# Nanobody variants against an unannotated Verrucomicrobiota protein

The target is an unannotated protein from Verrucomicrobiota, or possibly one domain of it.

Target sequence: MFQVNFSEQSMHELNQLDTRSQMLLVEVVSSLTQDQLDHPNDELGRFQRNGKTYYRVRAGEFRIYFEQDKDGLFAHYILHKNTLSDFIFRFKLPVNEEFMAEQHDSFWKYLETIRHKEDETE

Starting nanobody (VHH), numbered sequentially along the chain: EVQLVESGGGLVQPGRSLTLSCAASGFTFEINLAGWYRQAPGKQRELVAAINDVEIYYADSVKGRFTISRDNAKNSIYLQMNSLRPEDTALYYCAAILFGVSVYFYWGQGTQVTVSS

Computed backbone of the complex, before any changes:
Amino acid sequence: MFQVNFSEQSMHELNQLDTRSQMLLVEVVSSLTQDQLDHPNDELGRFQRNGKTYYRVRAGEFRIYFEQDKDGLFAHYILHKNTLSDFIFRFKLPVNEEFMAEQHDSFWKYLETIRHKEDETE
Amino acid sequence: EVQLVESGGGLVQPGRSLTLSCAASGFTFEINLAGWYRQAPGKQRELVAAINDVEIYYADSVKGRFTISRDNAKNSIYLQMNSLRPEDTALYYCAAILFGVSVYFYWGQGTQVTVSS
Repeated sequence: MFQVNFSEQSMHELNQLDTRSQMLLVEVVSSLTQDQLDHPNDELGRFQRNGKTYYRVRAGEFRIYFEQDKDGLFAHYILHKNTLSDFIFRFKLPVNEEFMAEQHDSFWKYLETIRHKEDETE
Repeated sequence: EVQLVESGGGLVQPGRSLTLSCAASGFTFEINLAGWYRQAPGKQRELVAAINDVEIYYADSVKGRFTISRDNAKNSIYLQMNSLRPEDTALYYCAAILFGVSVYFYWGQGTQVTVSS
């Protein structure tokens, strides 16, 4: 079982969810094992970006994007599946697959836009 | 150092009640989110109930029969189980999420509830 830390962005997203979703998300990511991280599959994807290894795990209707560091796991983003589907549709990707979206630099730039939007007045 | 200890499980007849308790120790954080899971033999573990500062969740199978509560002064959460059925037989786990500088997820060892004639 890993210790999991959340970025300011992902913590904000987590705090906006209902109680059931909060429990599900934290339980899923905390219960990951090193063997699972070493053997990716459809539920737990592994990919490279800028020389670093990142992961995505599915937790119900949500996707958690994270990396592993020496102290455990660090979650960067929590996305609803509809957000990912909207991106795939808008960018006219040939296959409705999360793996394909995660390979596009425009997907990651979109996620960085969400992080900057947390500074918008509300 | 942080521990969750469940108690209150046991063997009961259908229709009876039990109260499960979960005491948290060894930490100085407040419990923001807590829940009860259960796992029956050969079944997937399921979230039965969860509580935070603003809402409570219950699984459809226990709604109206089970009540989750917490006492932050005692760092404890409770599950009142009324009108117990054989289908409620399971190992019940307390879980807590502590929101501090980091997020910490903790499980107890579980307490067995057996509902049988």

All structures and outcomes described here are computed predictions about the interface, not measurements.

## L33N and F105K

Swapping in L33N and F105K is predicted to diminish binding relative to the start. In CDR1, Leu33 rests against target Thr19, Gln22 and Met23, whereas Asn33 hydrogen-bonds to the first two. In CDR3, Lys105 keeps the phenylalanine's contacts with target Val26 and Glu27 and adds a salt bridge to the latter. The new polar bonds may not repay the cost of stripping water from these side chains against a partly hydrophobic helix.

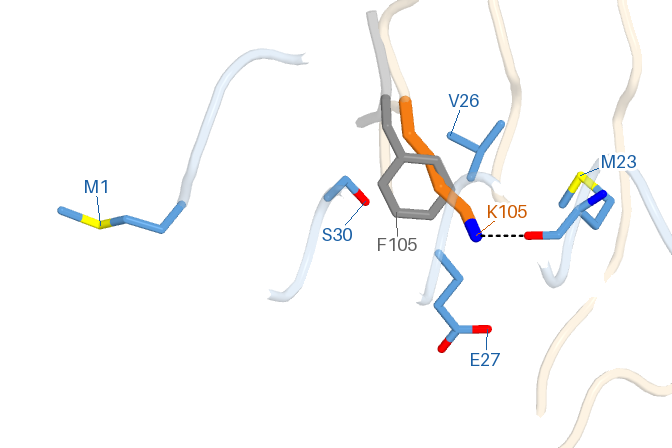
F105K near target Met23, Val26 and Glu27, with the old side chain gray, the new one orange and target residues blue. Only one of the repeated predictions is pictured each time, with dashes for its possible hydrogen bonds; the description keeps to bonds found in a majority of the models.

## E55G and Y104H

E55G with Y104H leaves predicted binding about the same, so the starting design stays. Glycine removes a CDR2 negative charge close to target Asp18, but also gives up hydrogen bonds to target Thr19. His104 hydrogen-bonds to target Gln3, where tyrosine only packed, and framework Arg45 loses its salt bridge to target Glu27. Gains and losses may cancel.

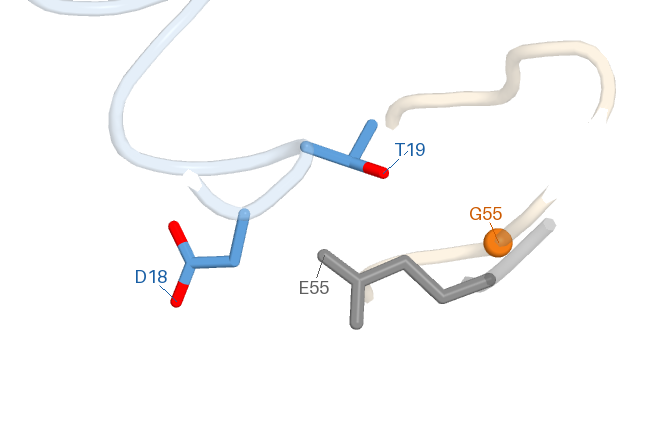
E55G beside target Asp18 and Thr19.

## A50L and I97M

The calculation disfavors A50L with I97M. Leu50 in CDR2 touches target Met23 instead of Thr19, and Met97 in CDR3 extends to target Gln22. Meanwhile, framework Tyr37 loses its hydrogen bond to the Met23 backbone, and framework Leu47 loses contact with that residue. The longer side chains seem to displace neighbors already fitted around the helix.

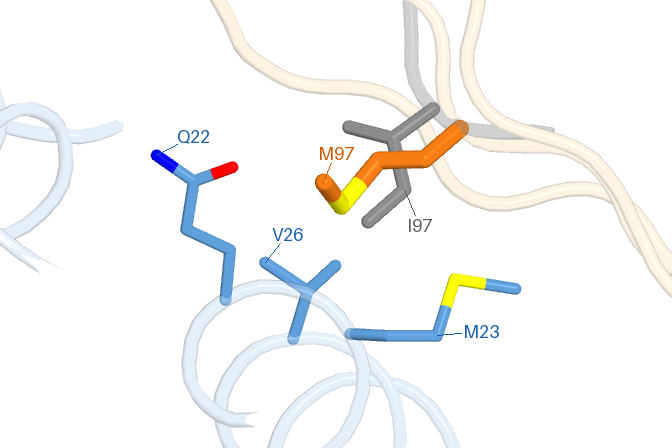
I97M with target Gln22, Met23 and Val26.

## E55A and F105W

Together, E55A and F105W are predicted to boost binding. Phe105 lay against target Val26 and Glu27; Trp105 spans target Phe6, Met23 and Val26, and its backbone hydrogen-bonds to that of target Val4. The larger ring thus links the target's strand and helix, while binder Ile97 shifts from target Met23 and Val26 to Phe6 and Met11. Ala55 removes the charge near target Asp18 at the cost of the bonds to Thr19. Either swap may contribute, and both carry forward in the best design so far.

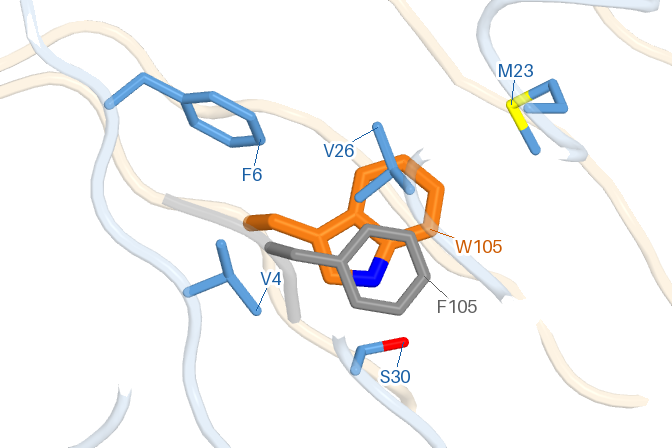
F105W among target Val4, Phe6, Met23 and Val26, with the old binder laid onto the new pose.

## L33V and V103T

The candidate carrying L33V and V103T is favored by the calculation and becomes the best design so far. Val33 still touches target Gln22 and Met23. Thr103, similar in shape to valine, retains the backbone hydrogen bond to target Phe6 and the packing against Phe6 and Met11. These unchanged contacts do not explain the gain, though a new hydrogen bond from binder Trp105 to target Ser30 may help.

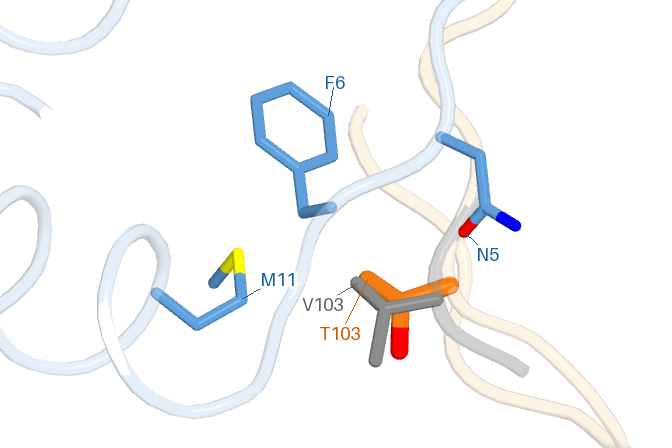
V103T beside target Asn5, Phe6 and Met11.

## Y104L and W105V

Predicted binding diminishes with Y104L and W105V. Leu104 keeps the tyrosine's contact with target Asn5 and adds Gln3. Val105 preserves the backbone pairing with target Val4 but no longer reaches Met23 or bonds to Ser30. Valine is probably too small to fill the space between strand and helix, although the two swaps are not tested separately.

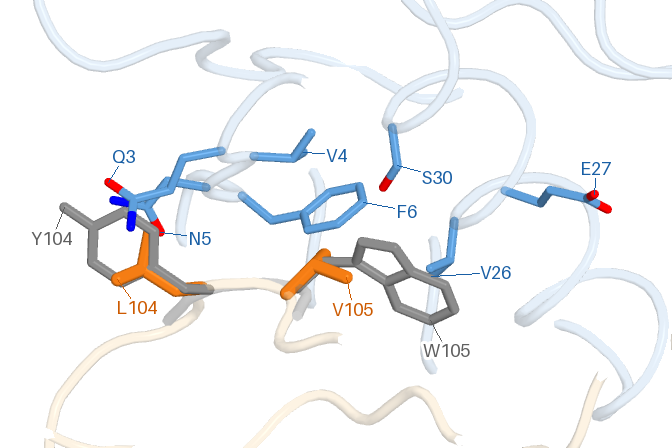
W105V and Y104L with target Gln3 through Phe6, Val26 and Ser30.

## S102T and Y106W

S102T and Y106W make little difference to computed binding, and neither is kept. Binder Ser102 only grazes target Asn5, and threonine finds no lasting contact. Trp106 keeps the tyrosine's contact with target Gln3 and adds Phe2, suggesting that extra packing on this terminal loop is worth little.

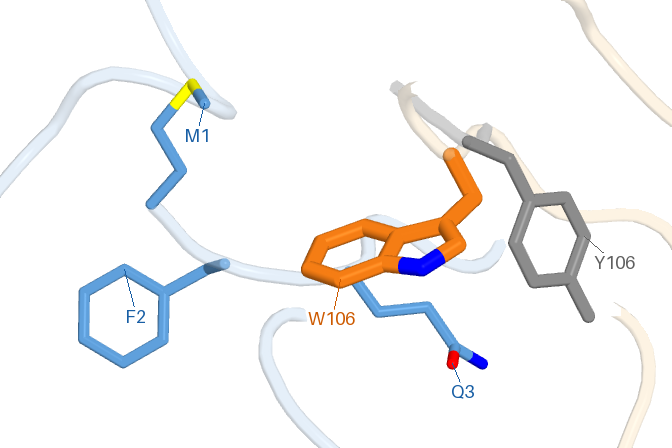
Y106W next to target Met1, Phe2 and Gln3.

## N52V and S102D

The calculation strongly disfavors N52V with S102D and yields no reliable placement of the nanobody. In the best design so far, CDR2 Asn52 hydrogen-bonds to target Thr19 and Gln22, which a valine side chain cannot do. That loss is a plausible cause, but the charge introduced at binder position 102 may also matter.

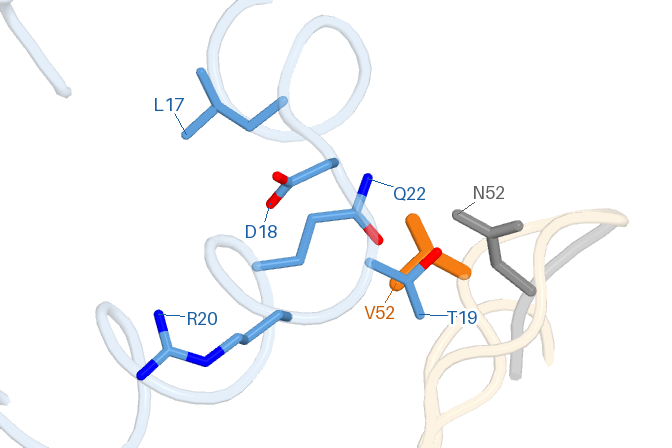
N52V near target Thr19 and Gln22, with the variant laid onto the earlier design's pose.

## V33L and Y104T

V33L and Y104T are predicted to boost binding, giving a new best design so far. The restored Leu33 touches target Gln22 and Met23, as valine did. Thr104 hydrogen-bonds to target Asn5, against which tyrosine only packed, so a small polar side chain may suit this side of the strand. Elsewhere, binder Ala50 and Tyr93 gain contacts with target Met23 and Met1, respectively, while binder Trp105 loses target Phe6. Neither swap can be credited alone.

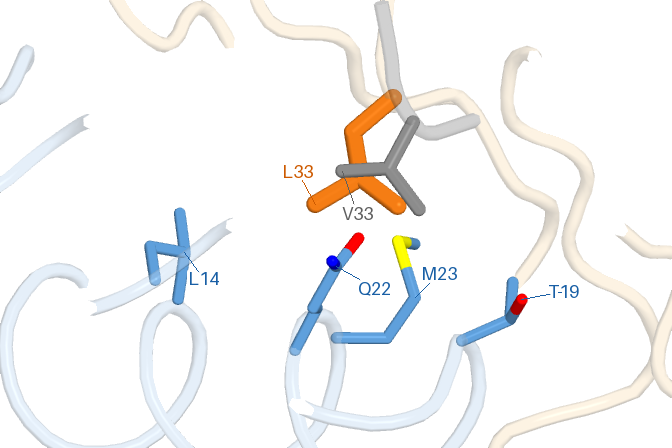
V33L among target Leu14, Thr19, Gln22 and Met23.

## I51L and Y57R

With I51L and Y57R, predicted binding diminishes sharply, and the modelled complex is uncertain. Binder Ile51 has only marginal contact with target Thr19, but binder Tyr57 both lies against and hydrogen-bonds to target Arg20. An arginine there would bring two positive charges together, while Leu51 might alter the shape of CDR2.

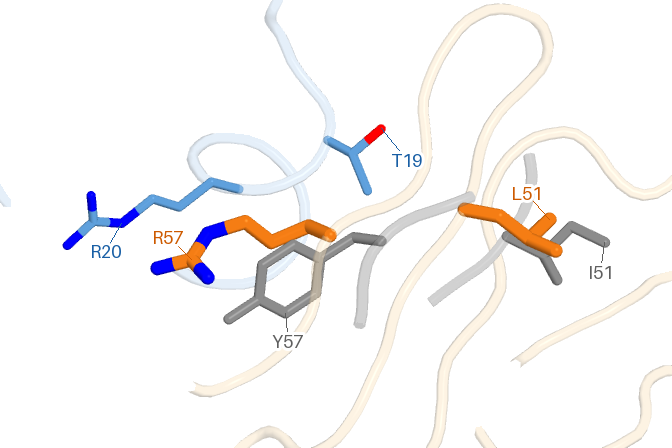
Y57R and I51L with target Thr19 and Arg20.

## A50V and Y106D

A50V with Y106D is heavily disfavored by the calculation. Val50 adds target Thr19 to the alanine's contact with Met23, and Asp106 replaces aromatic packing on target Gln3 with a hydrogen bond. The contacts alone do not account for so large a drop; crowding at binder position 50 and an unpaired charge at 106 are both possible.

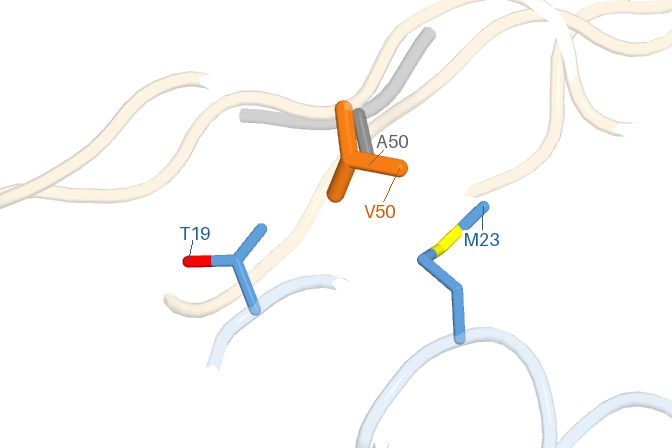
A50V beside target Thr19 and Met23.

## G35W and W105L

Combining G35W and W105L is predicted to diminish binding greatly, leaving no dependable model of the complex. Binder Gly35 sits just within reach of target Met23, where a tryptophan probably has no room. Leu105 cannot supply the indole's hydrogen bond to target Ser30 and offers less surface to Val4, Met23 and Val26.

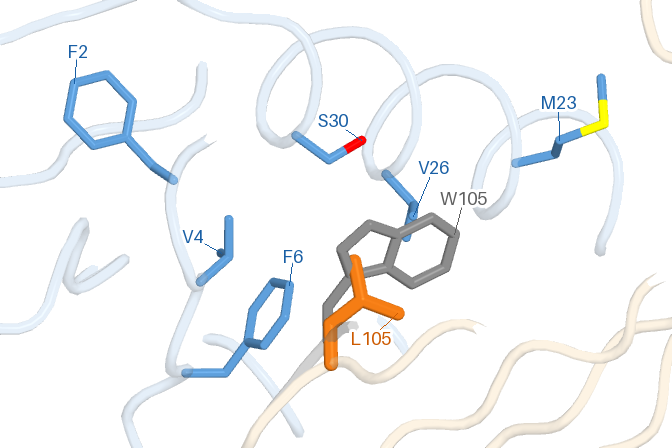
W105L among target Val4, Phe6, Met23, Val26 and Ser30.

## L33I and T103V

The swaps L33I and T103V are strongly disfavored by the calculation. Both residues keep their packing partners, but the backbone hydrogen bond of binder residue 103 moves from target Phe6 to Val4. Framework Arg45 loses its salt bridge to target Glu27, and framework Tyr37 bonds to Glu27 instead of the target Met23 backbone. This suggests a shift of the whole binder. Val103 pairs with Phe6 in an earlier design, so valine alone need not cause it.

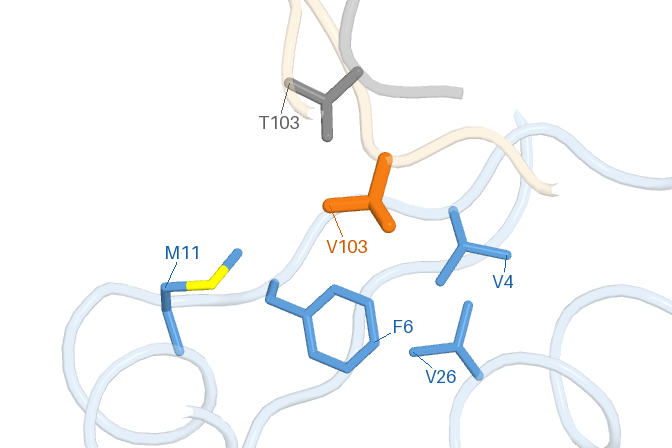
T103V near target Val4, Phe6 and Met11, with the old binder laid onto the new pose.

## I97V and T104Y

I97V plus T104Y is expected to diminish binding by a wide margin. One carbon shorter than isoleucine, Val97 loses target Phe6 and scarcely reaches Met11. Tyr104 lies against target Gln3 and Asn5 but lacks the threonine's hydrogen bond to Asn5. Both changes plausibly loosen the hold of CDR3 on the strand.

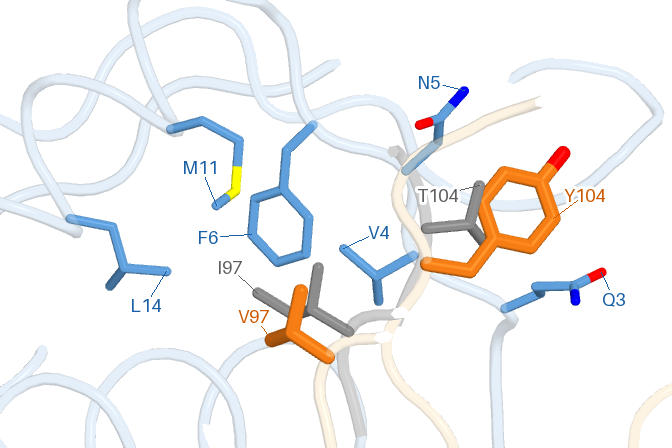
T104Y and I97V with target Gln3, Asn5, Phe6 and Met11.

## L33F and Y57A

The calculation heavily disfavors L33F with Y57A and cannot place this candidate with confidence. Phenylalanine may be too bulky for the leucine's site against target Gln22 and Met23. Alanine removes the ring and hydroxyl available to engage target Arg20, so either swap could be responsible.

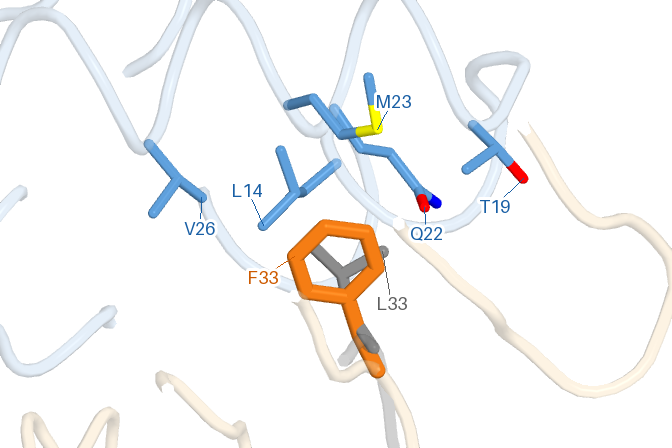
L33F near target Thr19, Gln22, Met23 and Val26.

## Y57D and F99W

Y57D and F99W greatly diminish predicted binding. Asp57 forms a salt bridge with target Arg20 in place of the tyrosine's hydrogen bond, but framework Leu47 loses target Arg20 and Leu24. In CDR3, Phe99 rested on target Met11, whereas Trp99 has no stable partner. The added charge pair apparently cannot make up for the lost packing.

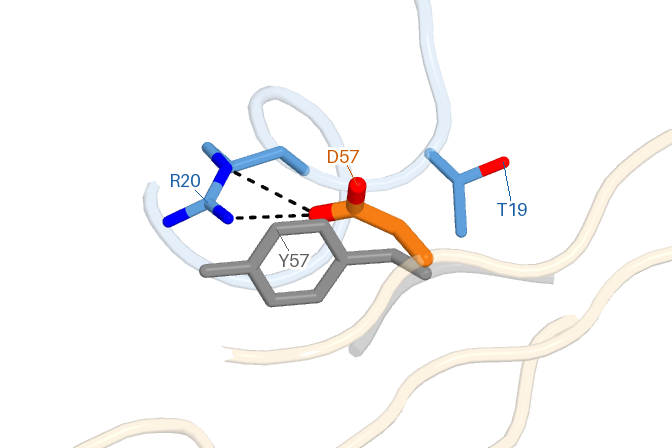
Y57D beside target Thr19 and Arg20.

## L33N and Y106W

Pairing L33N with Y106W is strongly disfavored by the calculation. Asn33 gains hydrogen bonds to target Thr19 and Gln22, but binder Asn52 loses its own bond to Gln22, and binder Ile97 loses target Phe6. Trp106 touches target Gln3 as tyrosine did. Because Y106W appears earlier in a neutral candidate and L33N in a disfavored one, asparagine is the likelier cause.

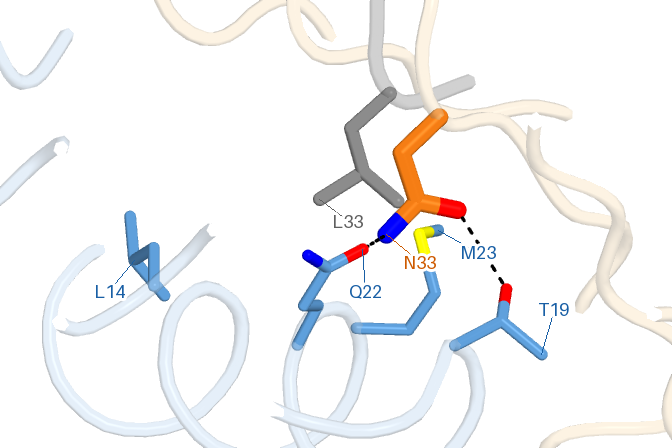
L33N among target Leu14, Thr19, Gln22 and Met23.

## T103F and Y106Q

T103F and Y106Q are predicted to diminish binding. Phe103 keeps the backbone bond to target Phe6 and the contact with Met11 but no longer packs against Phe6, perhaps because the ring fits less closely than threonine. Gln106 adds a hydrogen bond to target Gln3, while framework Tyr93 loses target Met1.

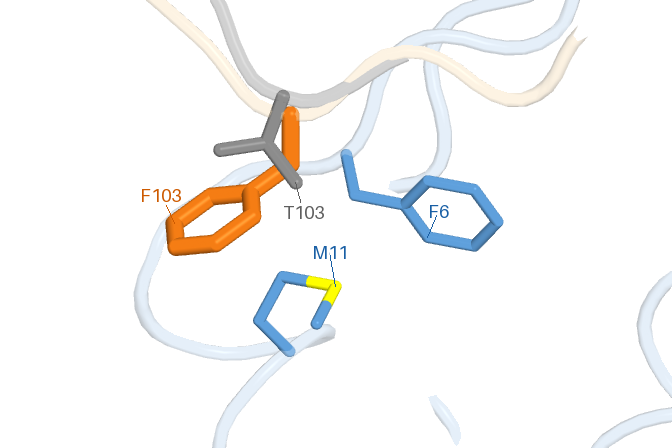
T103F with target Phe6 and Met11.

## The best design and what the target favors

The best design overall comes from the V33L and Y104T candidate. It differs from the start by E55A, V103T, Y104T and F105W, has a confidently modelled interface, and is predicted to bind far better.

Final sequence: EVQLVESGGGLVQPGRSLTLSCAASGFTFEINLAGWYRQAPGKQRELVAAINDVAIYYADSVKGRFTISRDNAKNSIYLQMNSLRPEDTALYYCAAILFGVSTTWYWGQGTQVTVSS

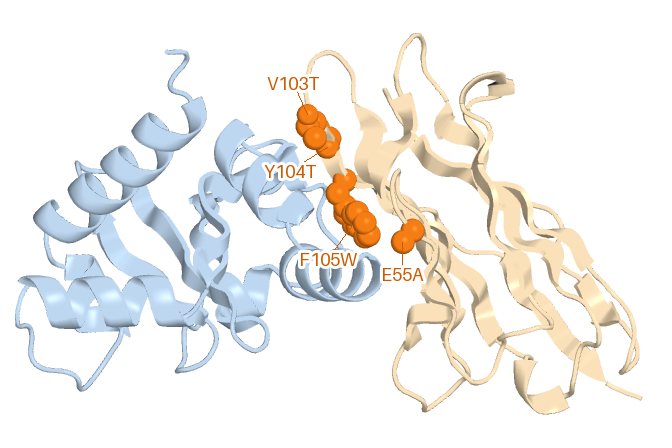
The final complex, with the target pale blue, the binder pale orange and side chains that differ from the start as orange spheres.

The predictions favor a CDR3 that pairs with the target's strand, through backbone bonds from binder positions 103 and 105 to target Phe6 and Val4. They prefer compact threonines at 103 and 104, the latter bonding to target Asn5, and a tryptophan at 105 that reaches target Met23, Val26 and Ser30. Hydrophobic Ile97 and Phe99 on the binder cover target Met11.

Along the target helix from Thr19 to Ser31, the favored binder surrounds Met23 with its own Leu33, Tyr37, Leu47 and Ala50. It also supplies polar partners: Asn52 for target Thr19 and Gln22, Tyr57 for target Arg20, and Arg45 for target Glu27. Binder position 55 is small and uncharged, though removing its charge is not shown to help alone.

Because the swaps come in pairs, these preferences are inferences. The calculation disfavors candidates that add bulk at binder positions 35 or 50, replace Asn52, Tyr57 or Ile97, shrink Trp105, or put asparagine, isoleucine or phenylalanine at 33. Above all, it tends to favor keeping close hydrophobic packing over trading it for an extra hydrogen bond or salt bridge.